Reading a nanobody interface with a NifU domain

A cysteine sits in a short helical turn at one edge of the binding site, just ahead of a loop of leucine, valine and proline, with two longer helices alongside. The site belongs to an actinomycete protein, the NIF system FeS cluster assembly NifU C-terminal domain-containing protein, and the binder is a nanobody. All structures and outcomes here are predictions from a structural model, plausible but never checked by measurement.

Target sequence: MSELVDSATVDAALLQFTEMMATDGYVLSWSLSGEAAVVVRIDATADACADCLVPKPVIEAIMASALESTPYSLDHVVLPAGGH

Starting nanobody: QVQLQESGGGLVQPGGSLRLSCIASGRTEKIHFEGWFRQVPGKERTFVSGIMFRNDFWYYVNSVKGRFTISRDRAKNTVYLQMNSLKPEDTAVYYCAAFLGFMDDMYWGQGTQVTVSS

Co-folded model of the target and the binder:
């Protein structure tokens, strides 16, 4: 079996949080930083609720836990830098 | 500006249950997120479960999913962690933590010891 990026598996693992973030005006995306290490990026839209974002360590714990059922692990989370 | 008081810890046999409580006082209307962390001696505090107050979304780390349930009584400013099917690896000091906003304003309780042993 080849080790290919299975974006559907990562997307499914993060779906609940992705939908929750979207409700608050945040867009979640991800990319690989290594063989199986995932960087999660959270960007704010113009409608983002500035006070609705949980602390970075909590986001990272939730993302790492969500990925435990997959071959991937969390590298880190990148938070919004001012409302993209 | 927020004070947190945990209770409900104790000694329990494997397979047993405990219910932790976290009563918040002070500027509780500013709390956006409240959660539970746990710490084993010599290790960092790790997130266990939390709740976002805006929409009551619940979060759990995988190791406690299906065994722990977080809930909230808004009238009493209290968040509960129902811990079922406890295992020795759940032994830790459990801390309640509240987050009041985007900036890193975390408030912590004093911690309550949970010990799971036969």
């Amino acid at each position: 079996m080849s080790e290919l990026v299975d974006s559907a598996t990562v997307d499914a693992a993060l779906l609940q949080f992705t939908e929750m973030m979207a409700t608050d005006g945040y867009v979640l995306s991800w990319s690989l930083s290594g063989e199986a290490a995932v960087v999660v990026r959270i960007d704010a839209t113009a409608d983002a609720c500035a006070d609705c974002l949980v602390p970075k360590p909590v986001i990272e714990a939730i993302m790492a836990s969500a990925l435990e059922s997959t071959p991937y692990s969390l590298d880190h989370v990148v938070l919004p830098a001012g409302g993209h | 500006q927020v004070q947190l008081q945990e209770s409900g810890g104790g000694l329990v046999q494997p397979g047993g249950s405990l219910r932790l409580s976290c009563i918040a006082s002070g500027r509780t209307e500013k709390i956006h997120f409240e959660g539970w962390f746990r710490q084993v001696p010599g290790k960092e505090r790790t997130f266990v479960s939390g709740i976002m107050f805006r929409n009551d979304f619940w979060y759990y780390v995988n190791s406690v999913k299906g065994r722990f349930t977080i809930s909230r009584d808004r009238a009493k400013n209290t968040v509960y962690l129902q811990m079922n099917s406890l295992k020795p690896e759940d032994t830790a000091v459990y801390y309640c933590a509240a987050f009041l906003g985007f900036m890193d304003d975390m408030y912590w309780g004093q911690g309550t010891q949970v010990t799971v042993s036969s």

Numbering runs sequentially along each chain and follows no antibody scheme. The cysteine is target C52, and the loop is L53, V54 and P55. Each trial edits the parent sequence, meaning the best design so far, and is compared with it. Edits always refer to the binder.

Trial 1. What happens when Y59V shrinks a CDR2 tyrosine to valine?

Result: The edit is computed to be neutral, and the parent stays. Y59 lies against target F17, M20 and I62, whereas valine reaches only F17. Binder F57 gains a contact with target Q16, which may offset the loss.

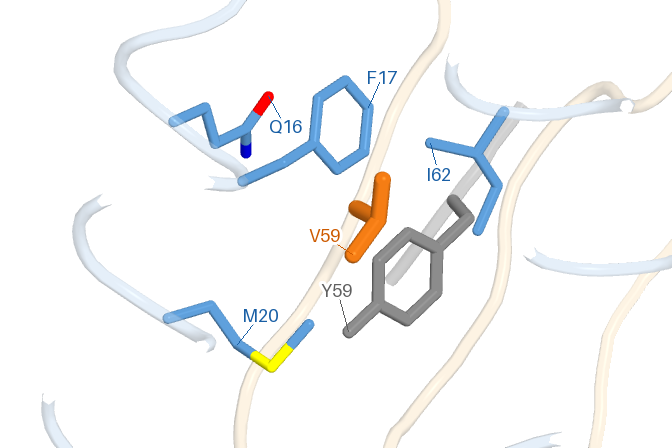
Y59V near target Q16, F17, M20 and I62, with the old side chain gray, the new one orange and target residues blue. These views use one predicted model apiece and draw its polar contacts as dashes; a bond that most other predictions lack is treated as absent in the text.

Trial 2. How does CDR2 respond to M52N/R54F?

Result: The variant is inferior by the score and is dropped. In the parent, M52 touches target V54, while R54 forms a salt bridge with target D24 and rests against C52. The model cannot place the variant reliably, so neither edit can be singled out.

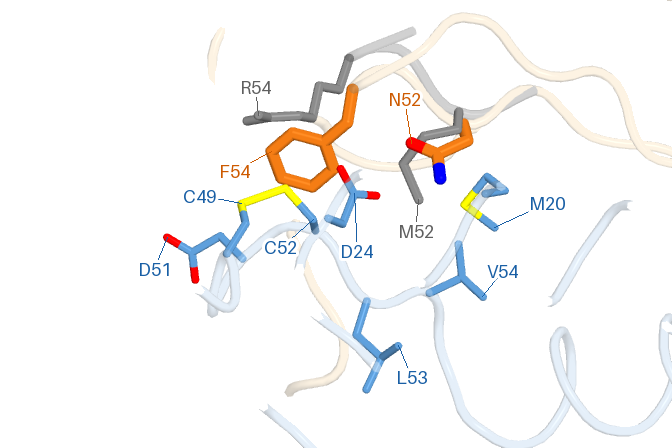
M52N/R54F laid onto the parent's pose, near target D24, C52 and V54.

Trial 3. What does R54H/F57G, also in CDR2, do?

Result: The score is essentially level, so the parent is kept. Histidine replaces the salt bridge with a hydrogen bond to target D24 and still touches C52. Glycine gives up the contact F57 made with target M20. Either both changes matter little here, or they cancel.

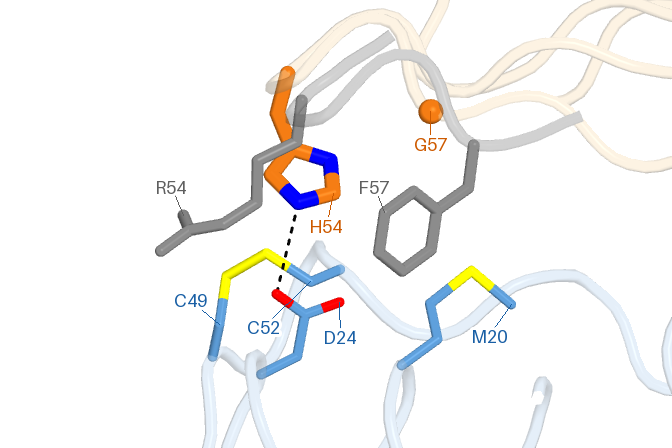
R54H/F57G near target M20, D24 and C52.

Trial 4. What follows from F33L/F99L/M106T, which puts smaller side chains in CDR1 and CDR3?

Result: This design is expected to be a weaker binder and is set aside. F33 covers target V58, F99 covers V54 and P55, and M106 also meets P55. No dependable pose emerges for the variant. Shrinking all three plausibly leaves this nonpolar patch poorly covered.

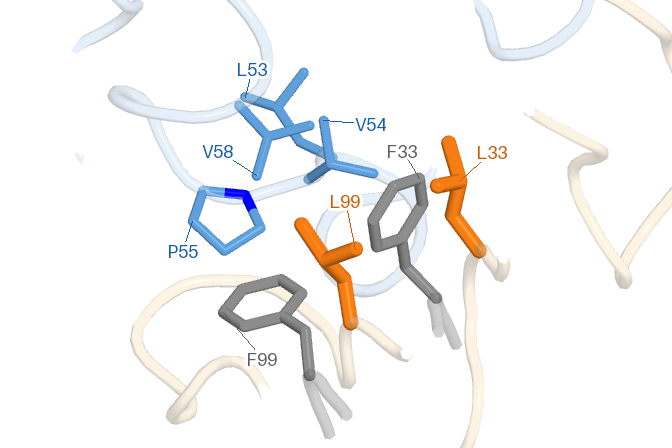
F33L and F99L near target L53, V54, P55 and V58.

Trial 5. How does M52Q/F99W, spanning CDR2 and CDR3, fare?

Result: The pair is computed to be favorable and joins the parent sequence. Glutamine keeps methionine's contact with target V54, and it also touches C52 and hydrogen bonds to its backbone. Tryptophan offers a broader ring to the same V54 and P55 that phenylalanine met. Either could explain the gain, since neither is tested alone.

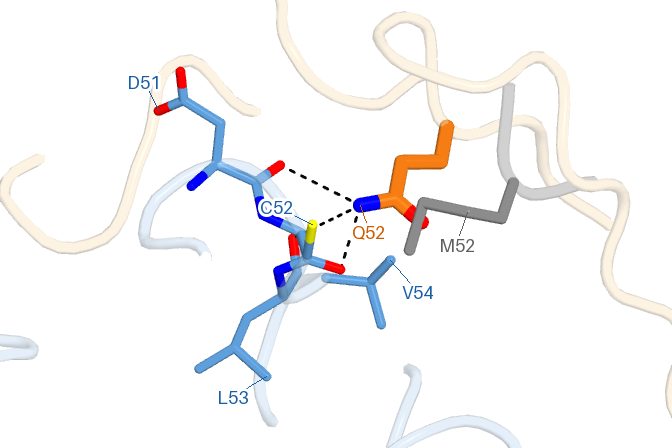
M52Q near target D51, C52, L53 and V54.

Trial 6. What if Y59Q puts an amide in place of the CDR2 ring?

Result: Y59Q is inferior by the score and is not kept. In this parent Y59 spans target M20, V54 and I62, but glutamine retains only I62. A flexible polar chain probably suits these nonpolar neighbors less well.

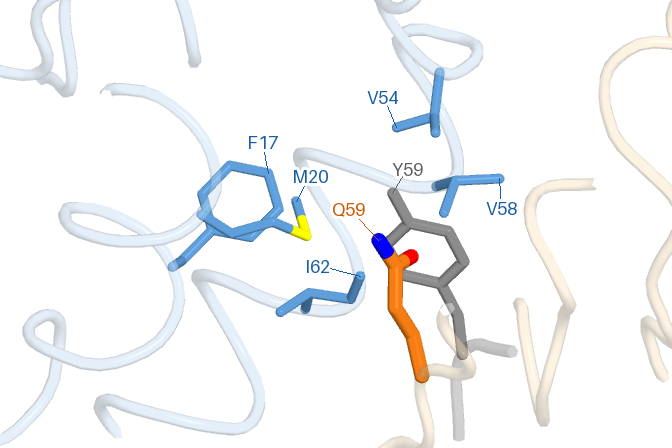
Y59Q near target M20, V54 and I62.

Trial 7. What comes of F33V/Q52Y, which shrinks a CDR1 residue and enlarges one in CDR2?

Result: A much weaker binder is expected, and the parent stands. F33 now lies across target V54, P55 and V58, and Q52 bonds to the C52 backbone. The variant's placement is too uncertain to read. Valine may cover too little, or tyrosine may not fit where the amide did.

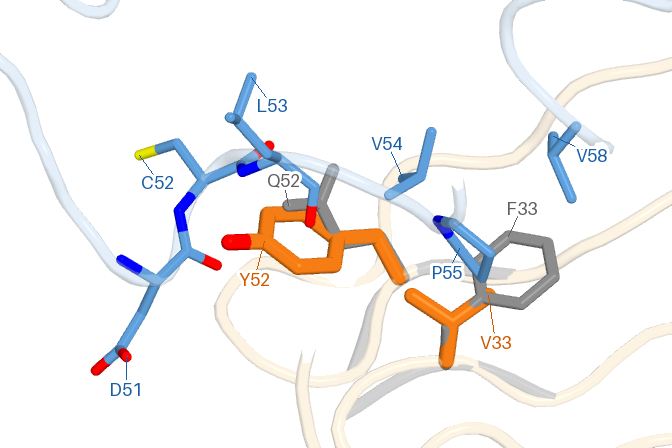
F33V/Q52Y laid onto the parent's pose, near target C52, V54, P55 and V58.

Trial 8. Does H32T/Y59W, in CDR1 and CDR2, make a difference?

Result: The pair is computed to be about neutral and is not carried forward. Threonine touches target D51 just as histidine does. Tryptophan keeps target M20 and I62 and trades V54 for F17, so another large aromatic ring seems able to do the tyrosine's job.

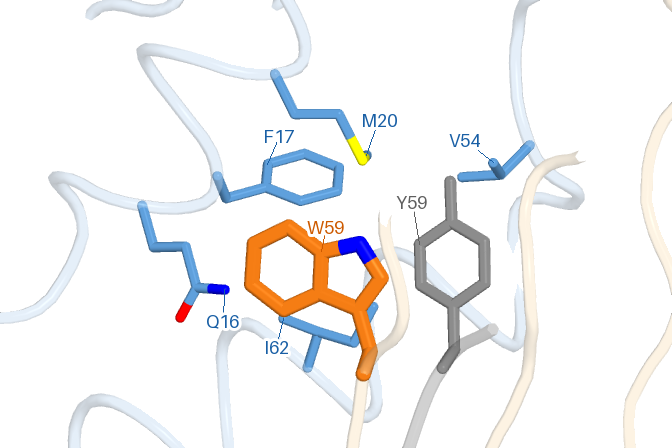
Y59W near target F17, M20, V54 and I62.

Trial 9. What happens when R54A cuts the CDR2 arginine back to a methyl group?

Result: R54A is superior by the score and enters the parent sequence. The salt bridge to target D24 and a contact with C49 disappear, and alanine sits against D51 and C52. Binder N55 now hydrogen bonds to D24 and touches C52, while F57 reaches target T23. The small residue apparently lets its neighbors settle against the target, which may be worth more than a salt bridge that must compete with water.

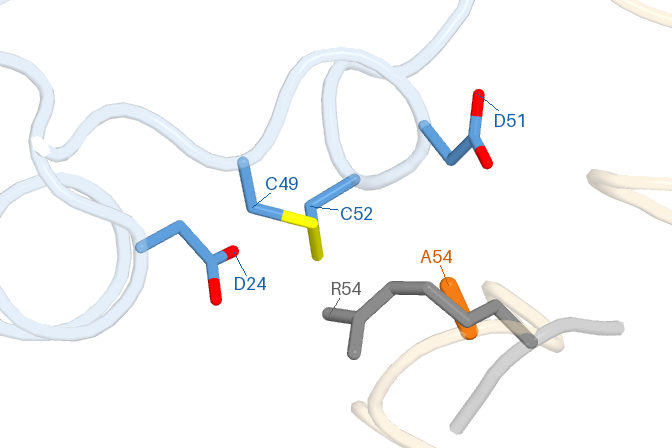
R54A near target D24, C49, D51 and C52.

Trial 10. How does Y59M, a flexible nonpolar replacement in CDR2, compare?

Result: It is computed to be unfavorable and is discarded. Methionine holds target V54 and I62 but lets go of F17 and M20. Binder N62 gains a hydrogen bond to target S65, yet Q52 loses the bonds it makes in this parent to the D51 and L53 backbone, and N55 leaves C52. The ring may help seat the rest of CDR2.

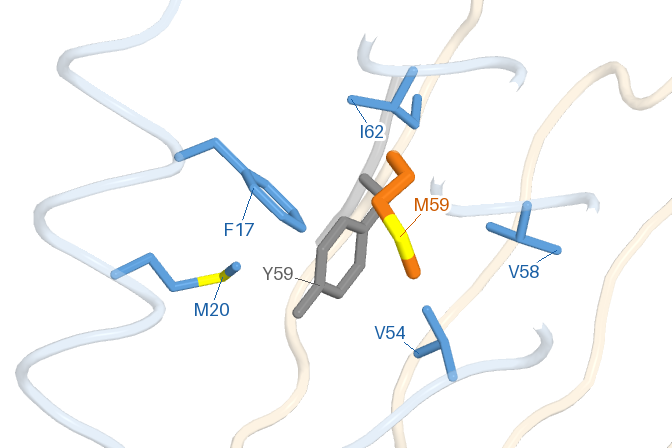
Y59M near target F17, M20, V54 and I62.

Trial 11. What about Y59I/D104N, in CDR2 and CDR3?

Result: The variant is far inferior by the score, leaving the parent in place. Isoleucine touches only target I62, and position 104 has no lasting contact either way. N62 again gains a bond to target S65, but binder F47 loses I62 and Q52 loses its D51 and L53 bonds. The resemblance to Y59M points toward Y59I, though D104N may contribute. Since valine was tolerated in the starting design, the need for a ring may depend on the surrounding residues.

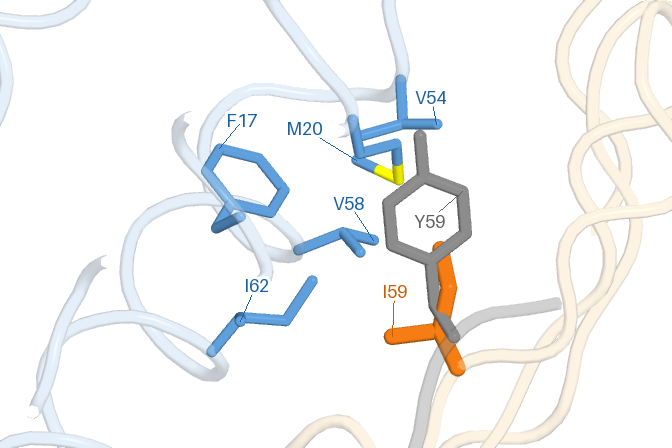
Y59I near target F17, M20, V54 and I62.

Trial 12. What is the effect of E29S/K30S/D56G, which removes charged side chains from CDR1 and CDR2?

Result: This design is expected to be a stronger binder and becomes the parent sequence. None of these positions touches the target consistently, before or after, so contacts do not explain the gain. Less negative charge facing an acidic target, or an easier CDR2 turn with glycine, are possibilities only.

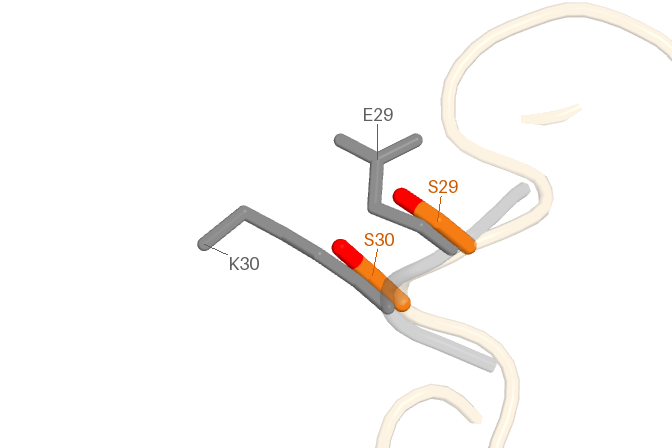
E29S and K30S, with no target residue close enough to be drawn.

Trial 13. How does F53G/M106E, in CDR2 and CDR3, turn out?

Result: It is computed to be strongly unfavorable and is dropped. Glutamate loses the contact M106 made with target P55, while binder position 53 has no regular contact in either form. Binder H32 gains a bond to the target L53 backbone, and F102 meets L53 and L79. However, Q52 loses its L53 bond and V54 contact, and A54 leaves C52.

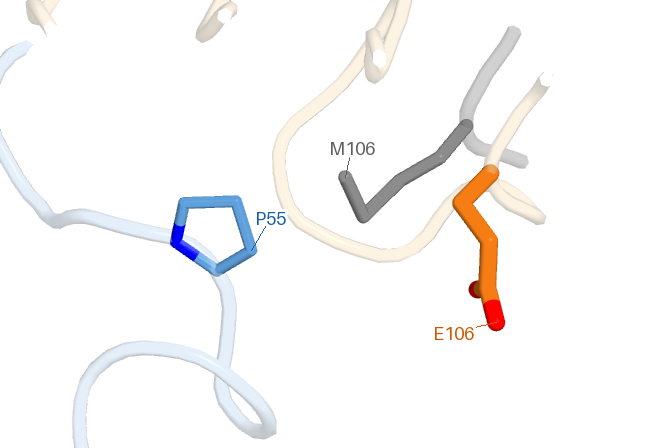
M106E near target P55.

Trial 14. What does M106E do alone?

Result: A weaker binder is expected, so the parent remains. The contact with target P55 goes again, and binder W99 loses L53 and V54. A carboxylate is probably a poor partner for the nonpolar proline ring. The loss is smaller than with F53G included, suggesting that F53 supports the shape of CDR2 without touching the target.

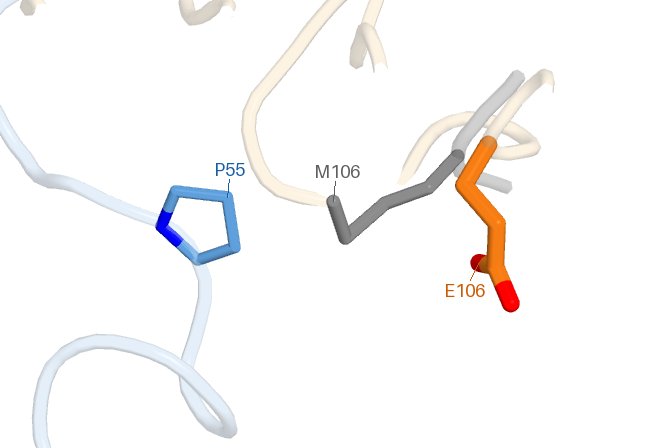
The single edit M106E near target P55.

Trial 15. What if F33D swaps the CDR1 phenylalanine for an acid?

Result: By the score, F33D is far inferior, and it is not kept. F33 covers target V54, P55 and V58, whereas aspartate finds no stable partner and the nanobody adopts a different pose. This single edit suggests that nonpolar cover here anchors the arrangement.

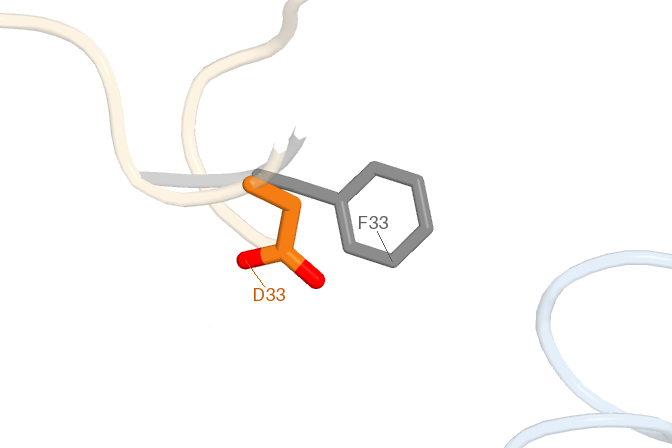
F33D with the parent laid onto the new pose, and no target residue close enough to be drawn.

Trial 16. Where does F57L/Y59T/M106R, across CDR2 and CDR3, lead?

Result: The combination is computed to be highly unfavorable and is set aside. In the parent, F57 meets target M20 and T23, Y59 spans F17, M20, V54 and I62, and M106 meets P55. The model settles on no trustworthy pose. Two lost rings and a new charge could each play a part.

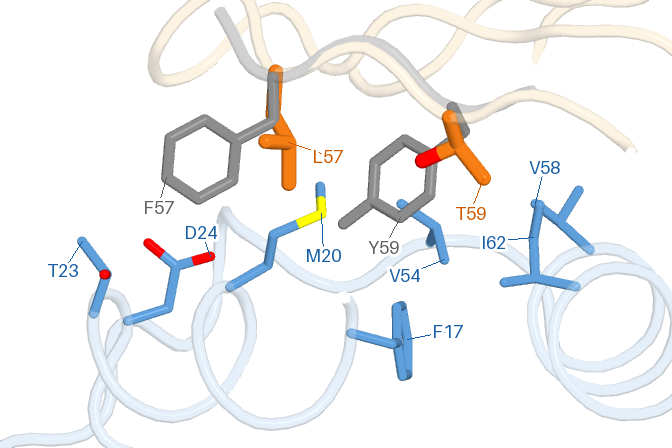
F57L and Y59T laid onto the parent's pose, near target F17, M20, T23 and I62.

Trial 17. What does H32Y change in CDR1?

Result: Expected binding is about the same, and the parent is retained. Histidine only grazes target D51, while tyrosine reaches P55. Binder W99 gains target V58 but loses L53 and V54, and Q52 also loses V54. Contacts seem to be redistributed with no net benefit.

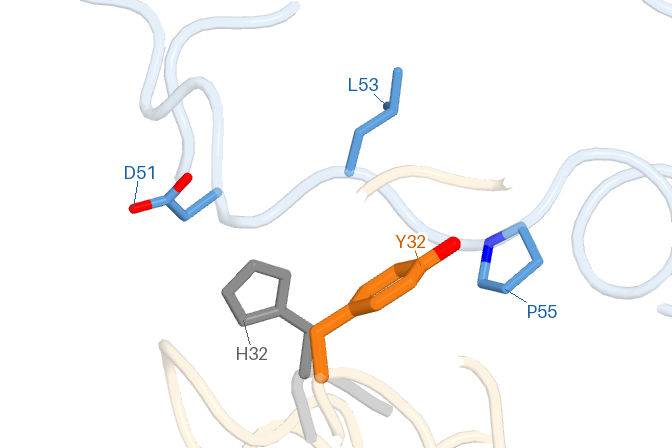
H32Y near target D51, L53 and P55.

Trial 18. How does N55F, an aromatic ring in place of a CDR2 amide, fare?

Result: It is expected to be a far weaker binder and is discarded. Phenylalanine touches target D24 and C52 but cannot make asparagine's hydrogen bond to D24. Q52 also loses its bonds to the target D51 and L53 backbone. The ring likely deprives the acid of a partner and disturbs nearby polar contacts.

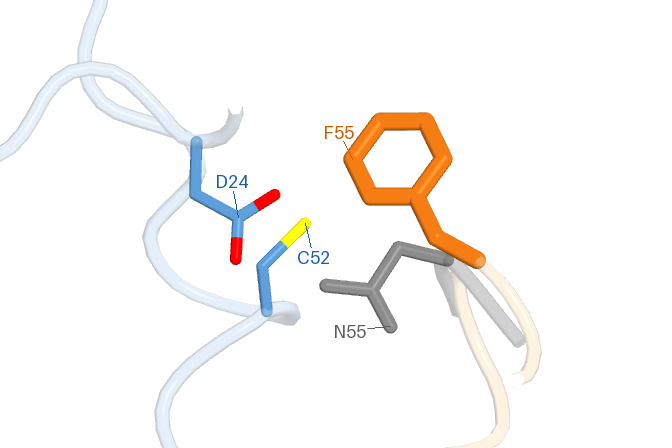
N55F near target D24 and C52.

Trial 19. What results from F33Y/Q52L, in CDR1 and CDR2?

Result: The pair is far inferior by the score, and the parent holds. Tyrosine keeps the contacts of F33 with target V54, P55 and V58. Leucine touches target C52, L53 and V54 but forfeits glutamine's hydrogen bonds to the D51, C52 and L53 backbone, and binder A54 leaves C52. Those lost bonds are the likelier cause, although the added hydroxyl is not tested separately.

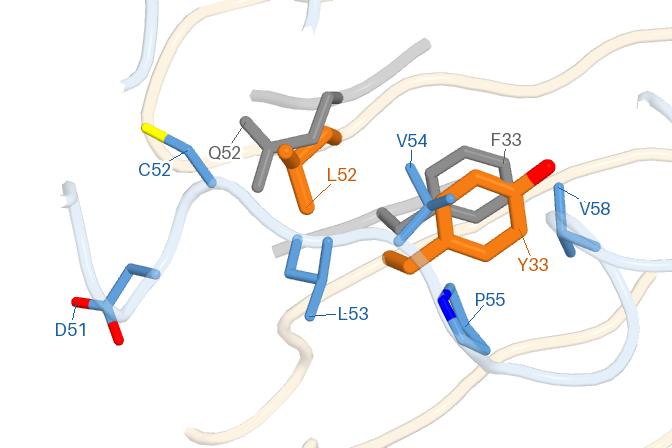
F33Y/Q52L near target D51, C52, L53, V54, P55 and V58.

The best design overall comes from trial 12 and carries E29S/K30S/M52Q/R54A/D56G/F99W. It is far superior to the start by the score, and its predicted interface is moderately confident.

Final sequence: QVQLQESGGGLVQPGGSLRLSCIASGRTSSIHFEGWFRQVPGKERTFVSGIQFANGFWYYVNSVKGRFTISRDRAKNTVYLQMNSLKPEDTAVYYCAAWLGFMDDMYWGQGTQVTVSS

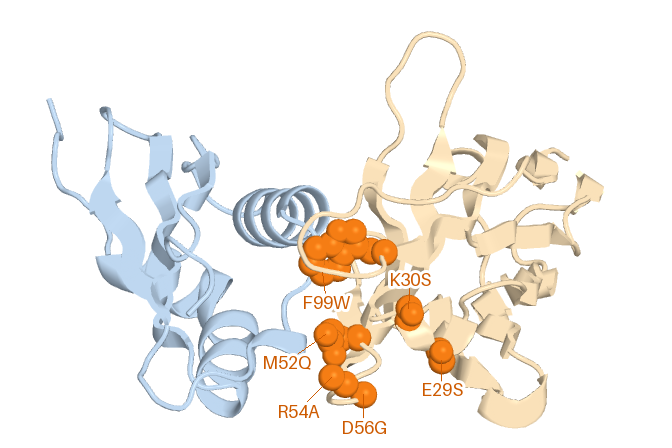
The final complex, with the target pale blue, the binder pale orange and the side chains that differ from the start as orange spheres.

For this target, the predictions favor large nonpolar side chains over the stretch from L53 to V58, supplied by binder F33, W99 and M106. Around target C52 they favor precise polar contacts: binder Q52 bonding to the backbone of D51, C52 and L53, a small residue at position 54, and N55 bonding to target D24.

Along the target's helices, they favor an aromatic ring at binder position 59, facing F17, M20 and I62, with F57 beside it. The unedited framework completes the modelled interface, with F47 against target V58, A61 and I62, V61 and N62 at S65, and K65 bonding to Q16. Binder position 32 appears tolerant.

The predictions argue against acids at binder positions 33 and 106, bulky replacements for the amides at 52 and 55, glycine at 53, and nonaromatic residues at 59 once the neighboring CDR2 contacts are in place.